# Shaping a minibinder against a response regulator

The target is a response regulator transcription factor from a species of Terasakiella.

Target sequence, possibly a single domain of the protein: MIRPRILIVEDTQSIRMMAASIVETLGGKVVGVANDGIEAEEKFLKHKPDLTLLDIEMPNRNGIDTLSTLLNIQGDAKIVMLTAVGDISVAERCIRLGACGYLMKDFQSPEFKDGLKQLLDTA

Starting minibinder: MEPKIEVLEVGTRGGISYAIVRYTYPNPYDPSNWVEAEFFVLDVEGLSDEEIIEKFGPMIKRLAALEWD

Modelled complex:
């Protein structure tokens, strides 16, 4: 099995690295990380990932704008939103805009592990 | 001072064993400043801290390096 190639876009370093290590543990290969939408675009073009995990809440450029940018680069890009509990309605709006799903940022939960594993297996 | 990897917490939640691991290393663009990064690793049941560090250390170092690409 080829390891799916993953880009992680998250402004908080500890959350970014925690997500990265869980992805690696579950069989994905993290090929790049980004802390904002500008870096996300650069890394997306550079690495051409199979799946992008994109935080909804980022300073200076929110996740919706970043989602639109990446989908303009590649219309069939697989982008999964990372969301906090208070952002579920925004995450559902992102689905209507073209994201392929969302995960709650509860890294210790079985729901996160199982959801992420399923996404990695279908990437 | 030398880079180090430390296990901060080992636990189980929802039947899933995990560890939180800290990697402390010099900033590659300003080595007088040190960076701490924390990682969440799974499937650590029965492993000592030293075994966790040996198993996950190479991955942790690679992931940390991605911050500086």

All structures and effects on binding described here come from computation, not from laboratory measurement.

## The binder's helix and third strand

The first mutant swaps glutamate 67 to tryptophan in the binder's helix. Glu67 forms a salt bridge with the target's Arg16 and rests against its Met17. Predicted binding is weaker, so the starting design remains the baseline, the best design so far. Trp67 lies against target Arg16 and Asn35, while binder Leu66 loses touch with target Val33. A bulky, neutral ring is probably a poor replacement for a carboxylate that pairs with arginine.

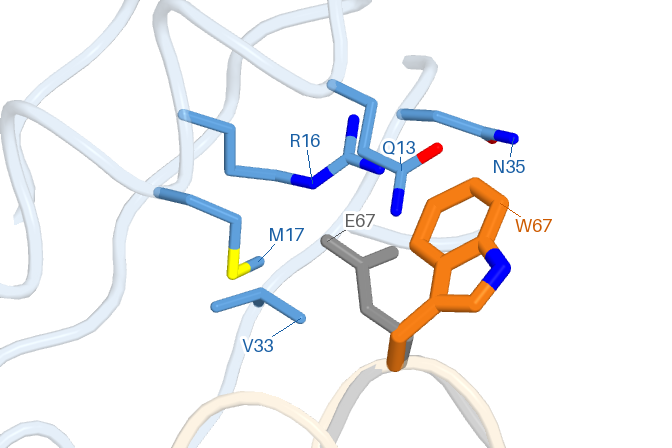
Glutamate 67 to tryptophan near target Arg16, Met17 and Asn35, with the old side chain gray, the new one orange and target residues blue. Dashes in these pictures mark polar contacts in a single prediction; only those that persist from model to model count as bonds in the text.

The next mutant combines phenylalanine 40 to isoleucine, on the third strand, with glutamate 67 to tyrosine. Phe40 contacts target Met18, Ile22 and Gln108 and makes a backbone hydrogen bond to Ser21; Glu67 pairs with Arg16. The mutant is inferior by the score and is dropped. Ile40 gives up only Gln108, which binder Tyr18 now touches, and Tyr67 meets Arg16 without a salt bridge. The missing charge pair is again a plausible cause, though the swaps cannot be judged separately.

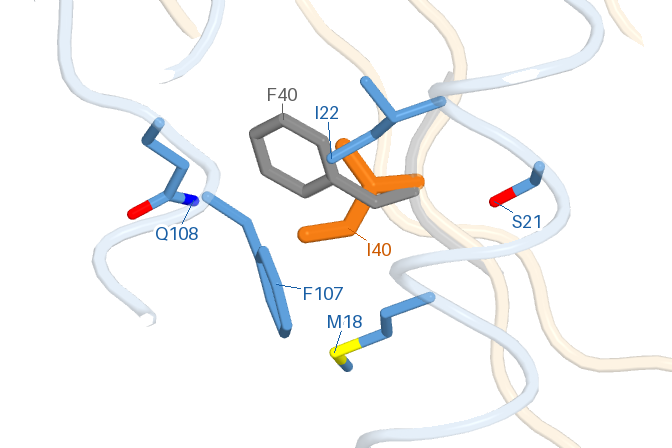
Phenylalanine 40 to isoleucine, with target Met18, Ile22 and Gln108.

Leucine 66 to valine shortens a helix side chain that sits on target Val30, Val31 and Val33. Predicted binding is about the same, and Leu66 stays. Val66 touches target Gly32 and Val33, and binder Asp69 gains a backbone hydrogen bond to target Lys43. This nonpolar patch seems to accept either aliphatic residue.

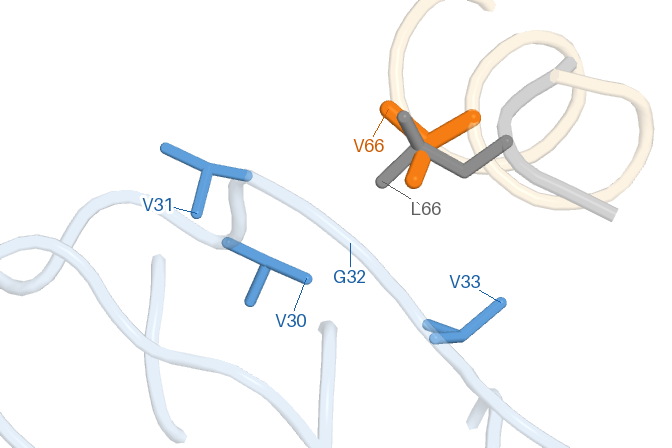
Leucine 66 to valine, beside target Val30 through Val33.

## The first two strands and the helix

One mutant carries both glutamate 2 to serine, in a loop with no lasting target contact, and isoleucine 16 to leucine, on the second strand, where Ile16 touches target Lys113. It is predicted to strengthen binding, and both swaps enter the baseline. Leu16 reaches target Pro110 as well as Lys113, while Ser2 remains unengaged. Leucine branches farther from the backbone, which may help it meet the proline ring, but neither swap is tested alone.

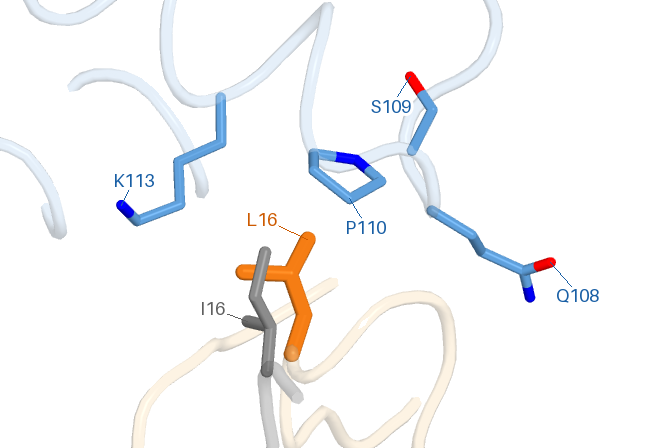
Isoleucine 16 to leucine, with target Pro110 and Lys113.

Arginine 13 to glutamine removes a charge from the first strand. In this baseline Arg13 leans on target Gln108, without the salt bridge to Asp106 seen in the starting design. The score hardly moves, so the swap is not kept. Binder Gln13 still meets Gln108, and binder Leu42 picks up target Leu26. The contact at position 13 apparently needs no positive charge.

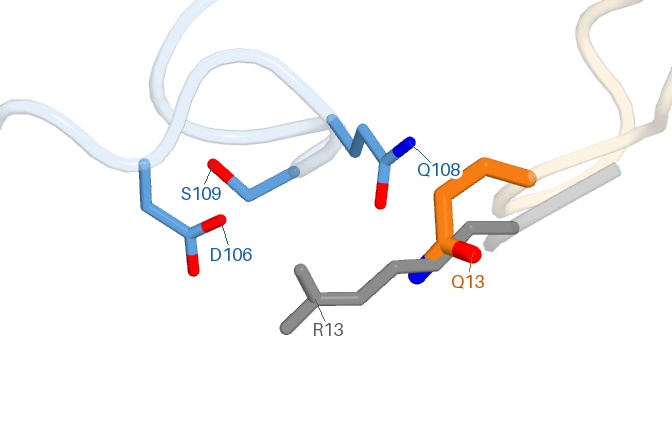
Arginine 13 to glutamine, near target Asp106, Gln108 and Ser109.

Glutamate 9 to aspartate, on the first strand, comes with methionine 59 to phenylalanine, in the helix. Glu9 has no regular partner, whereas Met59 lies against target Ser21 and Glu24. The pair is expected to hurt and is set aside. Asp9 only grazes target Gln108. Phe59 keeps methionine's partners, but binder Arg62 and Leu63 lose their contacts with target Val30, and Leu66 loses Val31. The rigid ring may shift the helix, although Asp9 could also contribute.

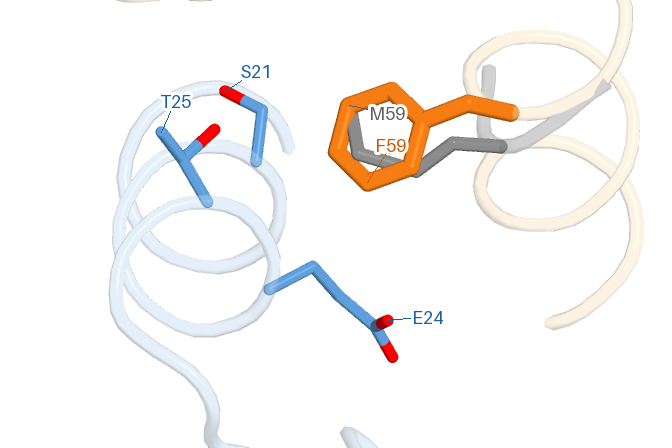
Methionine 59 to phenylalanine, with target Ser21, Glu24 and Thr25.

Arginine 13 to tyrosine puts an aromatic ring where the binder touches target Gln108. By the model, this mutant is about as likely to bind as the baseline, which stands. Tyr13 spreads across target Gln108, Ser109 and Pro110, so covering more of this loop does not necessarily improve the prediction.

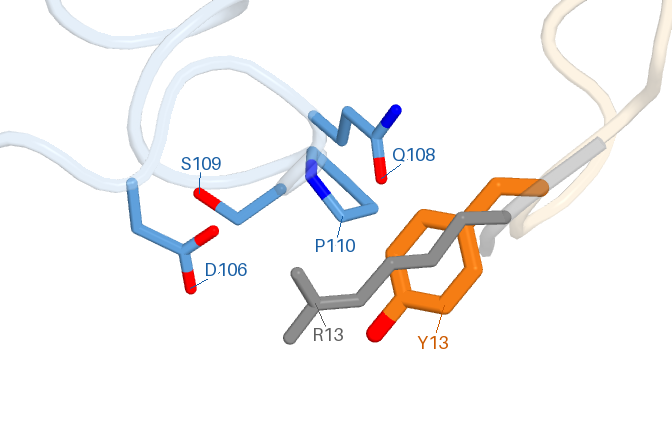
Arginine 13 to tyrosine, beside target Gln108, Ser109 and Pro110.

## Charged positions around the interface

Glutamate 38 to aspartate trims a third-strand residue that only brushes target Ser14, Met17 and Met18. Predicted binding is essentially unchanged, and Glu38 is retained. Asp38 makes the same faint contacts with the same charge, so there is probably little to gain or lose.

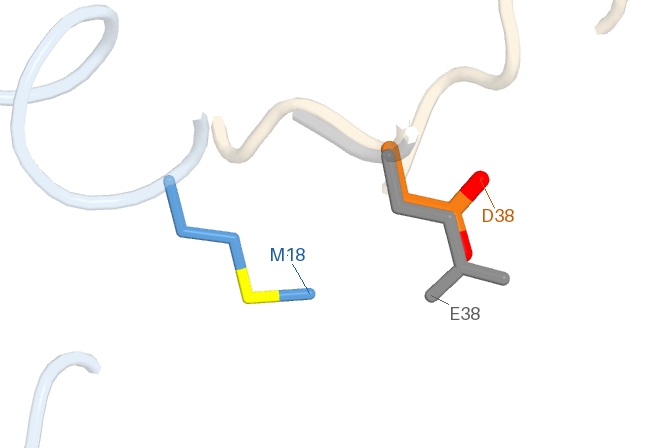
Glutamate 38 to aspartate, next to target Met18.

Arginine 13 to lysine keeps a positive charge on the residue facing target Gln108. The mutant is level with the baseline by the score and is not adopted. Lys13 touches Gln108 just as arginine, glutamine and tyrosine do, which suggests a tolerant position.

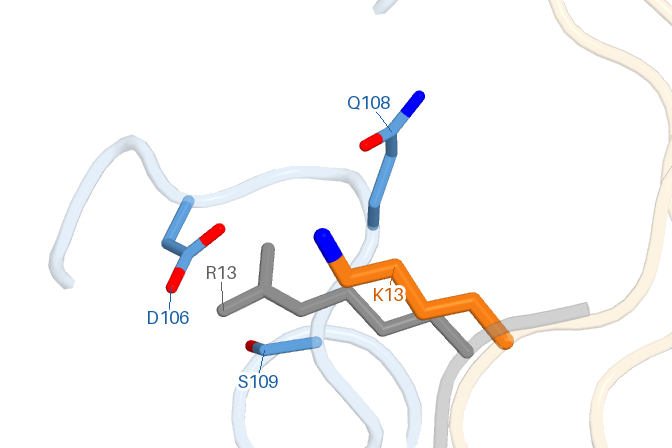
Arginine 13 to lysine, near target Asp106, Gln108 and Ser109.

Aspartate 43 to leucine and glutamate 67 to isoleucine together replace acids with hydrocarbons. Asp43, in a loop, skims target Thr25, while Glu67 engages target Arg16 and Met17. The model makes this mutant less likely to bind, and the baseline holds. Leu43 settles against Thr25, and Ile67 touches target Gln13 and Met17 but not Arg16. Although the swaps are not separated, loss of the salt bridge fits the weaker predictions for every replacement of Glu67.

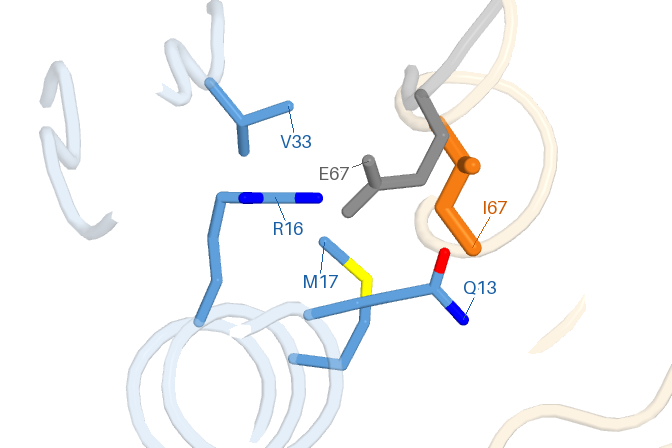
Glutamate 67 to isoleucine, with target Gln13, Arg16 and Met17.

Glutamate 36 to aspartate, on the third strand, is paired with aspartate 69 to serine, at the binder's C terminus. The old residues make glancing contact with target Gln13 and Lys43, respectively. There is no clear change in predicted binding, and neither swap is carried forward. Asp36 still grazes Gln13, while Ser69 forms a backbone hydrogen bond to Lys43. Such a bond at a chain end may be worth little in competition with water.

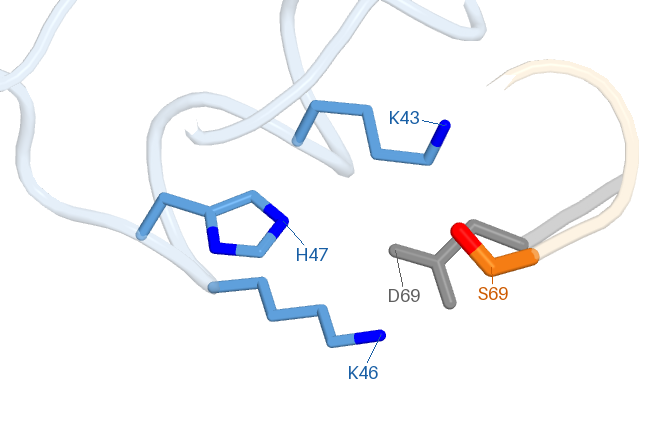
Aspartate 69 to serine, near target Lys43, Lys46 and His47.

## The strands facing the target's helices

Phenylalanine 40 to asparagine exchanges a large ring for a small amide. Here Phe40 contacts target Met18, Ile22, Phe107 and Gln108, alongside its backbone hydrogen bond to Ser21. Predicted binding is stronger, and the mutant becomes the baseline. Asn40 preserves the Met18, Ile22 and Ser21 interactions and adds a hydrogen bond to the backbone of Phe107. Binder Arg13 also gains target Ser109, and binder Tyr18 gains Gln108. The amide probably suits this boundary between nonpolar helix side chains and a loop offering polar groups.

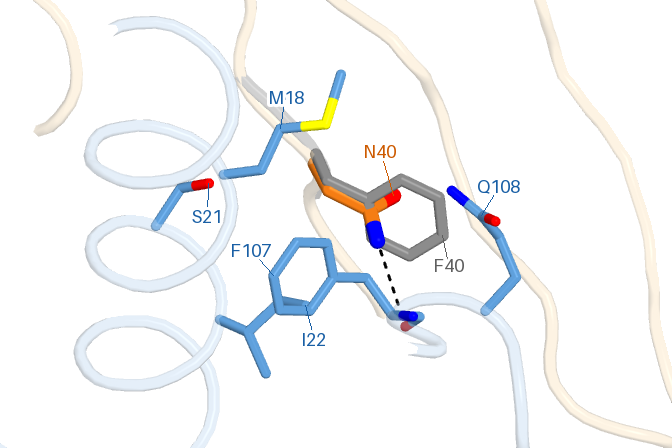
Phenylalanine 40 to asparagine, among target Met18, Ser21, Ile22, Phe107 and Gln108.

Leucine 16 to proline arrives with valine 35 to isoleucine. In this baseline Leu16 rests on target Lys113, and Val35, on the third strand, just reaches target Gln13. The combination is predicted to weaken binding and is discarded. Both new residues keep those contacts, but binder Arg13 loses target Ser109. Proline lacks a backbone amide hydrogen and may distort the second strand, though the contacts alone do not establish the cause.

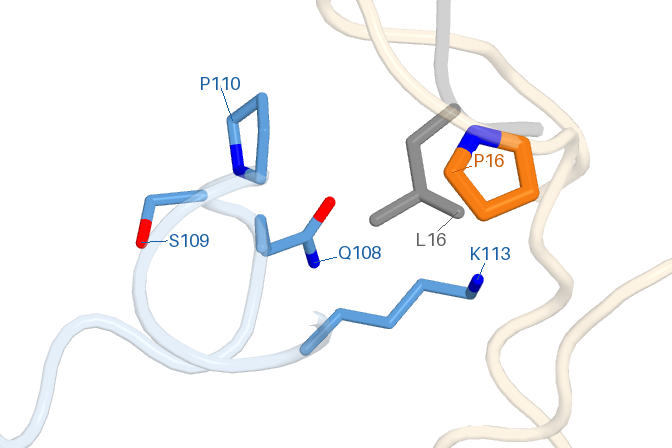
Leucine 16 to proline, with target Ser109, Pro110 and Lys113.

Another mutant joins phenylalanine 39 to leucine, on the third strand, with alanine 64 to glutamate, in the helix. Phe39 lies over target Met17 and Ser21, and Ala64 lightly touches Met17. This design is inferior by the score, leaving the baseline in place. Leu39 keeps the same partners, and Glu64 meets Met17 and hydrogen-bonds to target Gln13. Elsewhere, binder Arg13, Asn40 and Leu66 lose target Ser109, Ile22 and Val33, respectively. Either removing the ring or enlarging residue 64 could disturb how the binder sits.

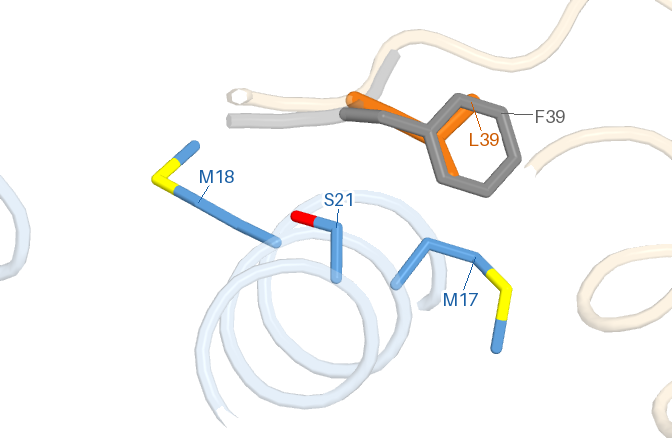
Phenylalanine 39 to leucine, beside target Met17, Met18 and Ser21.

Phenylalanine 39 to tyrosine adds a hydroxyl to the ring that covers target Met17 and Ser21. The swap is expected to help and joins the baseline. Tyr39 has the same partners, and the changes appear elsewhere: binder Ile20 meets target Met18, binder Ala37 meets target Gln13, and binder Glu38 makes a backbone hydrogen bond to target Ser14. Binder Arg62 loses its hydrogen bond to the backbone of target Val30. The sheet may sit more snugly on the target helix, since no hydrogen bond from the hydroxyl to the target is evident.

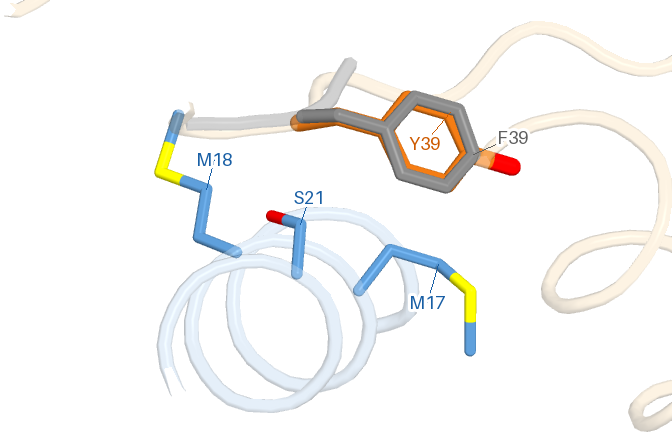
Phenylalanine 39 to tyrosine, beside target Met17, Met18 and Ser21.

## The helix opposite target Glu24

Arginine 62 to histidine alters a helix residue that forms a salt bridge with target Glu24 but also lies near the positive target residues Arg3 and Lys29. Predicted binding is weaker, so Arg62 stays. His62 makes only slight contact with target Glu24, Lys29 and Val30. Farther away, binder Glu38 loses target Ser14 and Met18, and the hydrogen bond from binder Asn40 moves from target Gln108 to the Phe107 backbone. Those distant changes may contribute to the outcome.

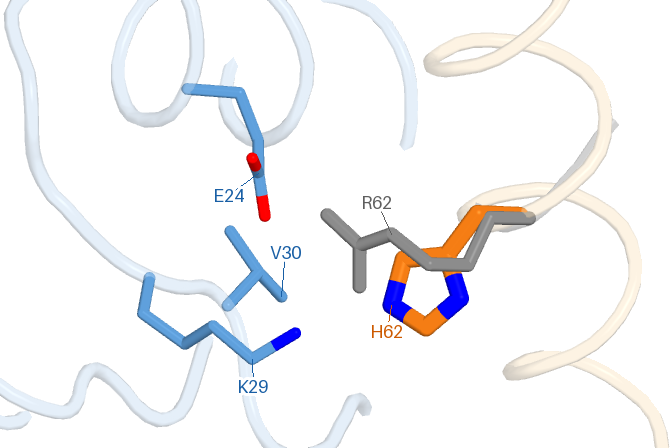
Arginine 62 to histidine, with target Glu24, Lys29 and Val30.

Arginine 62 to aspartate reverses the charge facing target Glu24, Arg3 and Lys29. The mutant is about equal by the score, and the baseline is unchanged. Asp62 has no persistent contact with the target. Relief from repulsion by Arg3 and Lys29 may offset the missing attraction to Glu24. Because histidine and aspartate both give up the salt bridge, its loss alone cannot explain the histidine result.

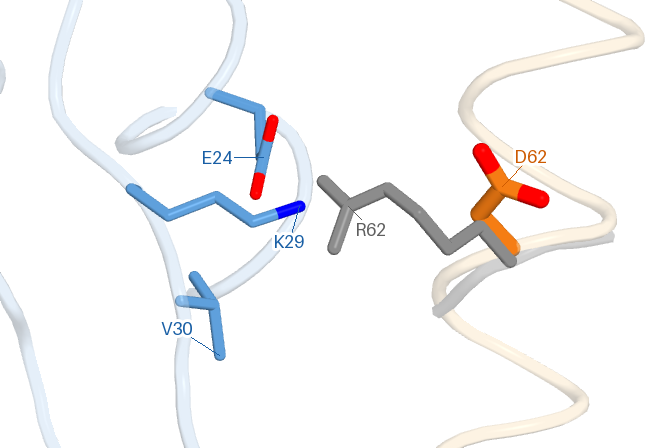
Arginine 62 to aspartate, with target Glu24, Lys29 and Val30.

## The whole interface

The best design overall carries glutamate 2 to serine, isoleucine 16 to leucine, phenylalanine 39 to tyrosine and phenylalanine 40 to asparagine. It is far superior to the starting design by the score, and its interface is predicted with confidence.

Final sequence: MSPKIEVLEVGTRGGLSYAIVRYTYPNPYDPSNWVEAEYNVLDVEGLSDEEIIEKFGPMIKRLAALEWD

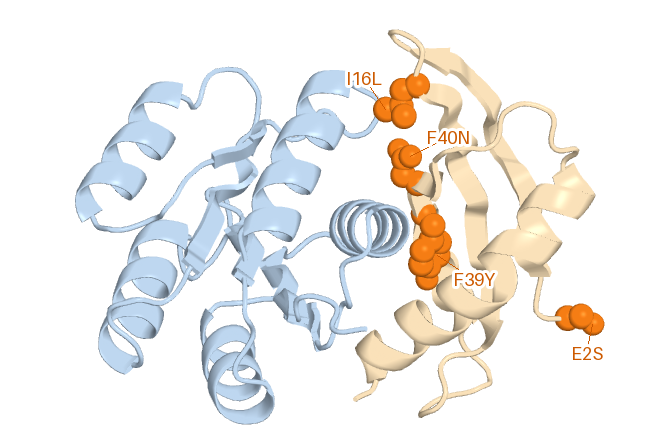
The final complex, with the target pale blue, the binder pale orange and side chains that differ from the start as orange spheres.

The predictions favor a binder whose third strand and helix both lie against the target helix running from Gln13 to Leu26. On the strand, they prefer tyrosine at position 39, over target Met17 and Ser21, and asparagine at 40, which touches target Met18 and Ile22 while hydrogen-bonding to the nearby loop. On the helix, they favor glutamate at 67, paired with target Arg16. Binder Leu42, Met59, Leu63 and Leu66 supply nonpolar contact, with valine also acceptable at 66. Leucine at 16, facing target Pro110 and Lys113, is favored in the company of Ser2.

The predictions leave room for varied side chains at binder position 13, and accept arginine or aspartate at 62. They argue against histidine at 62 and against trading Glu67 for a bulky, uncharged residue. Proline at 16, phenylalanine at 59, and leucine at 39 with glutamate at 64 also look best avoided, though that evidence comes only from paired swaps.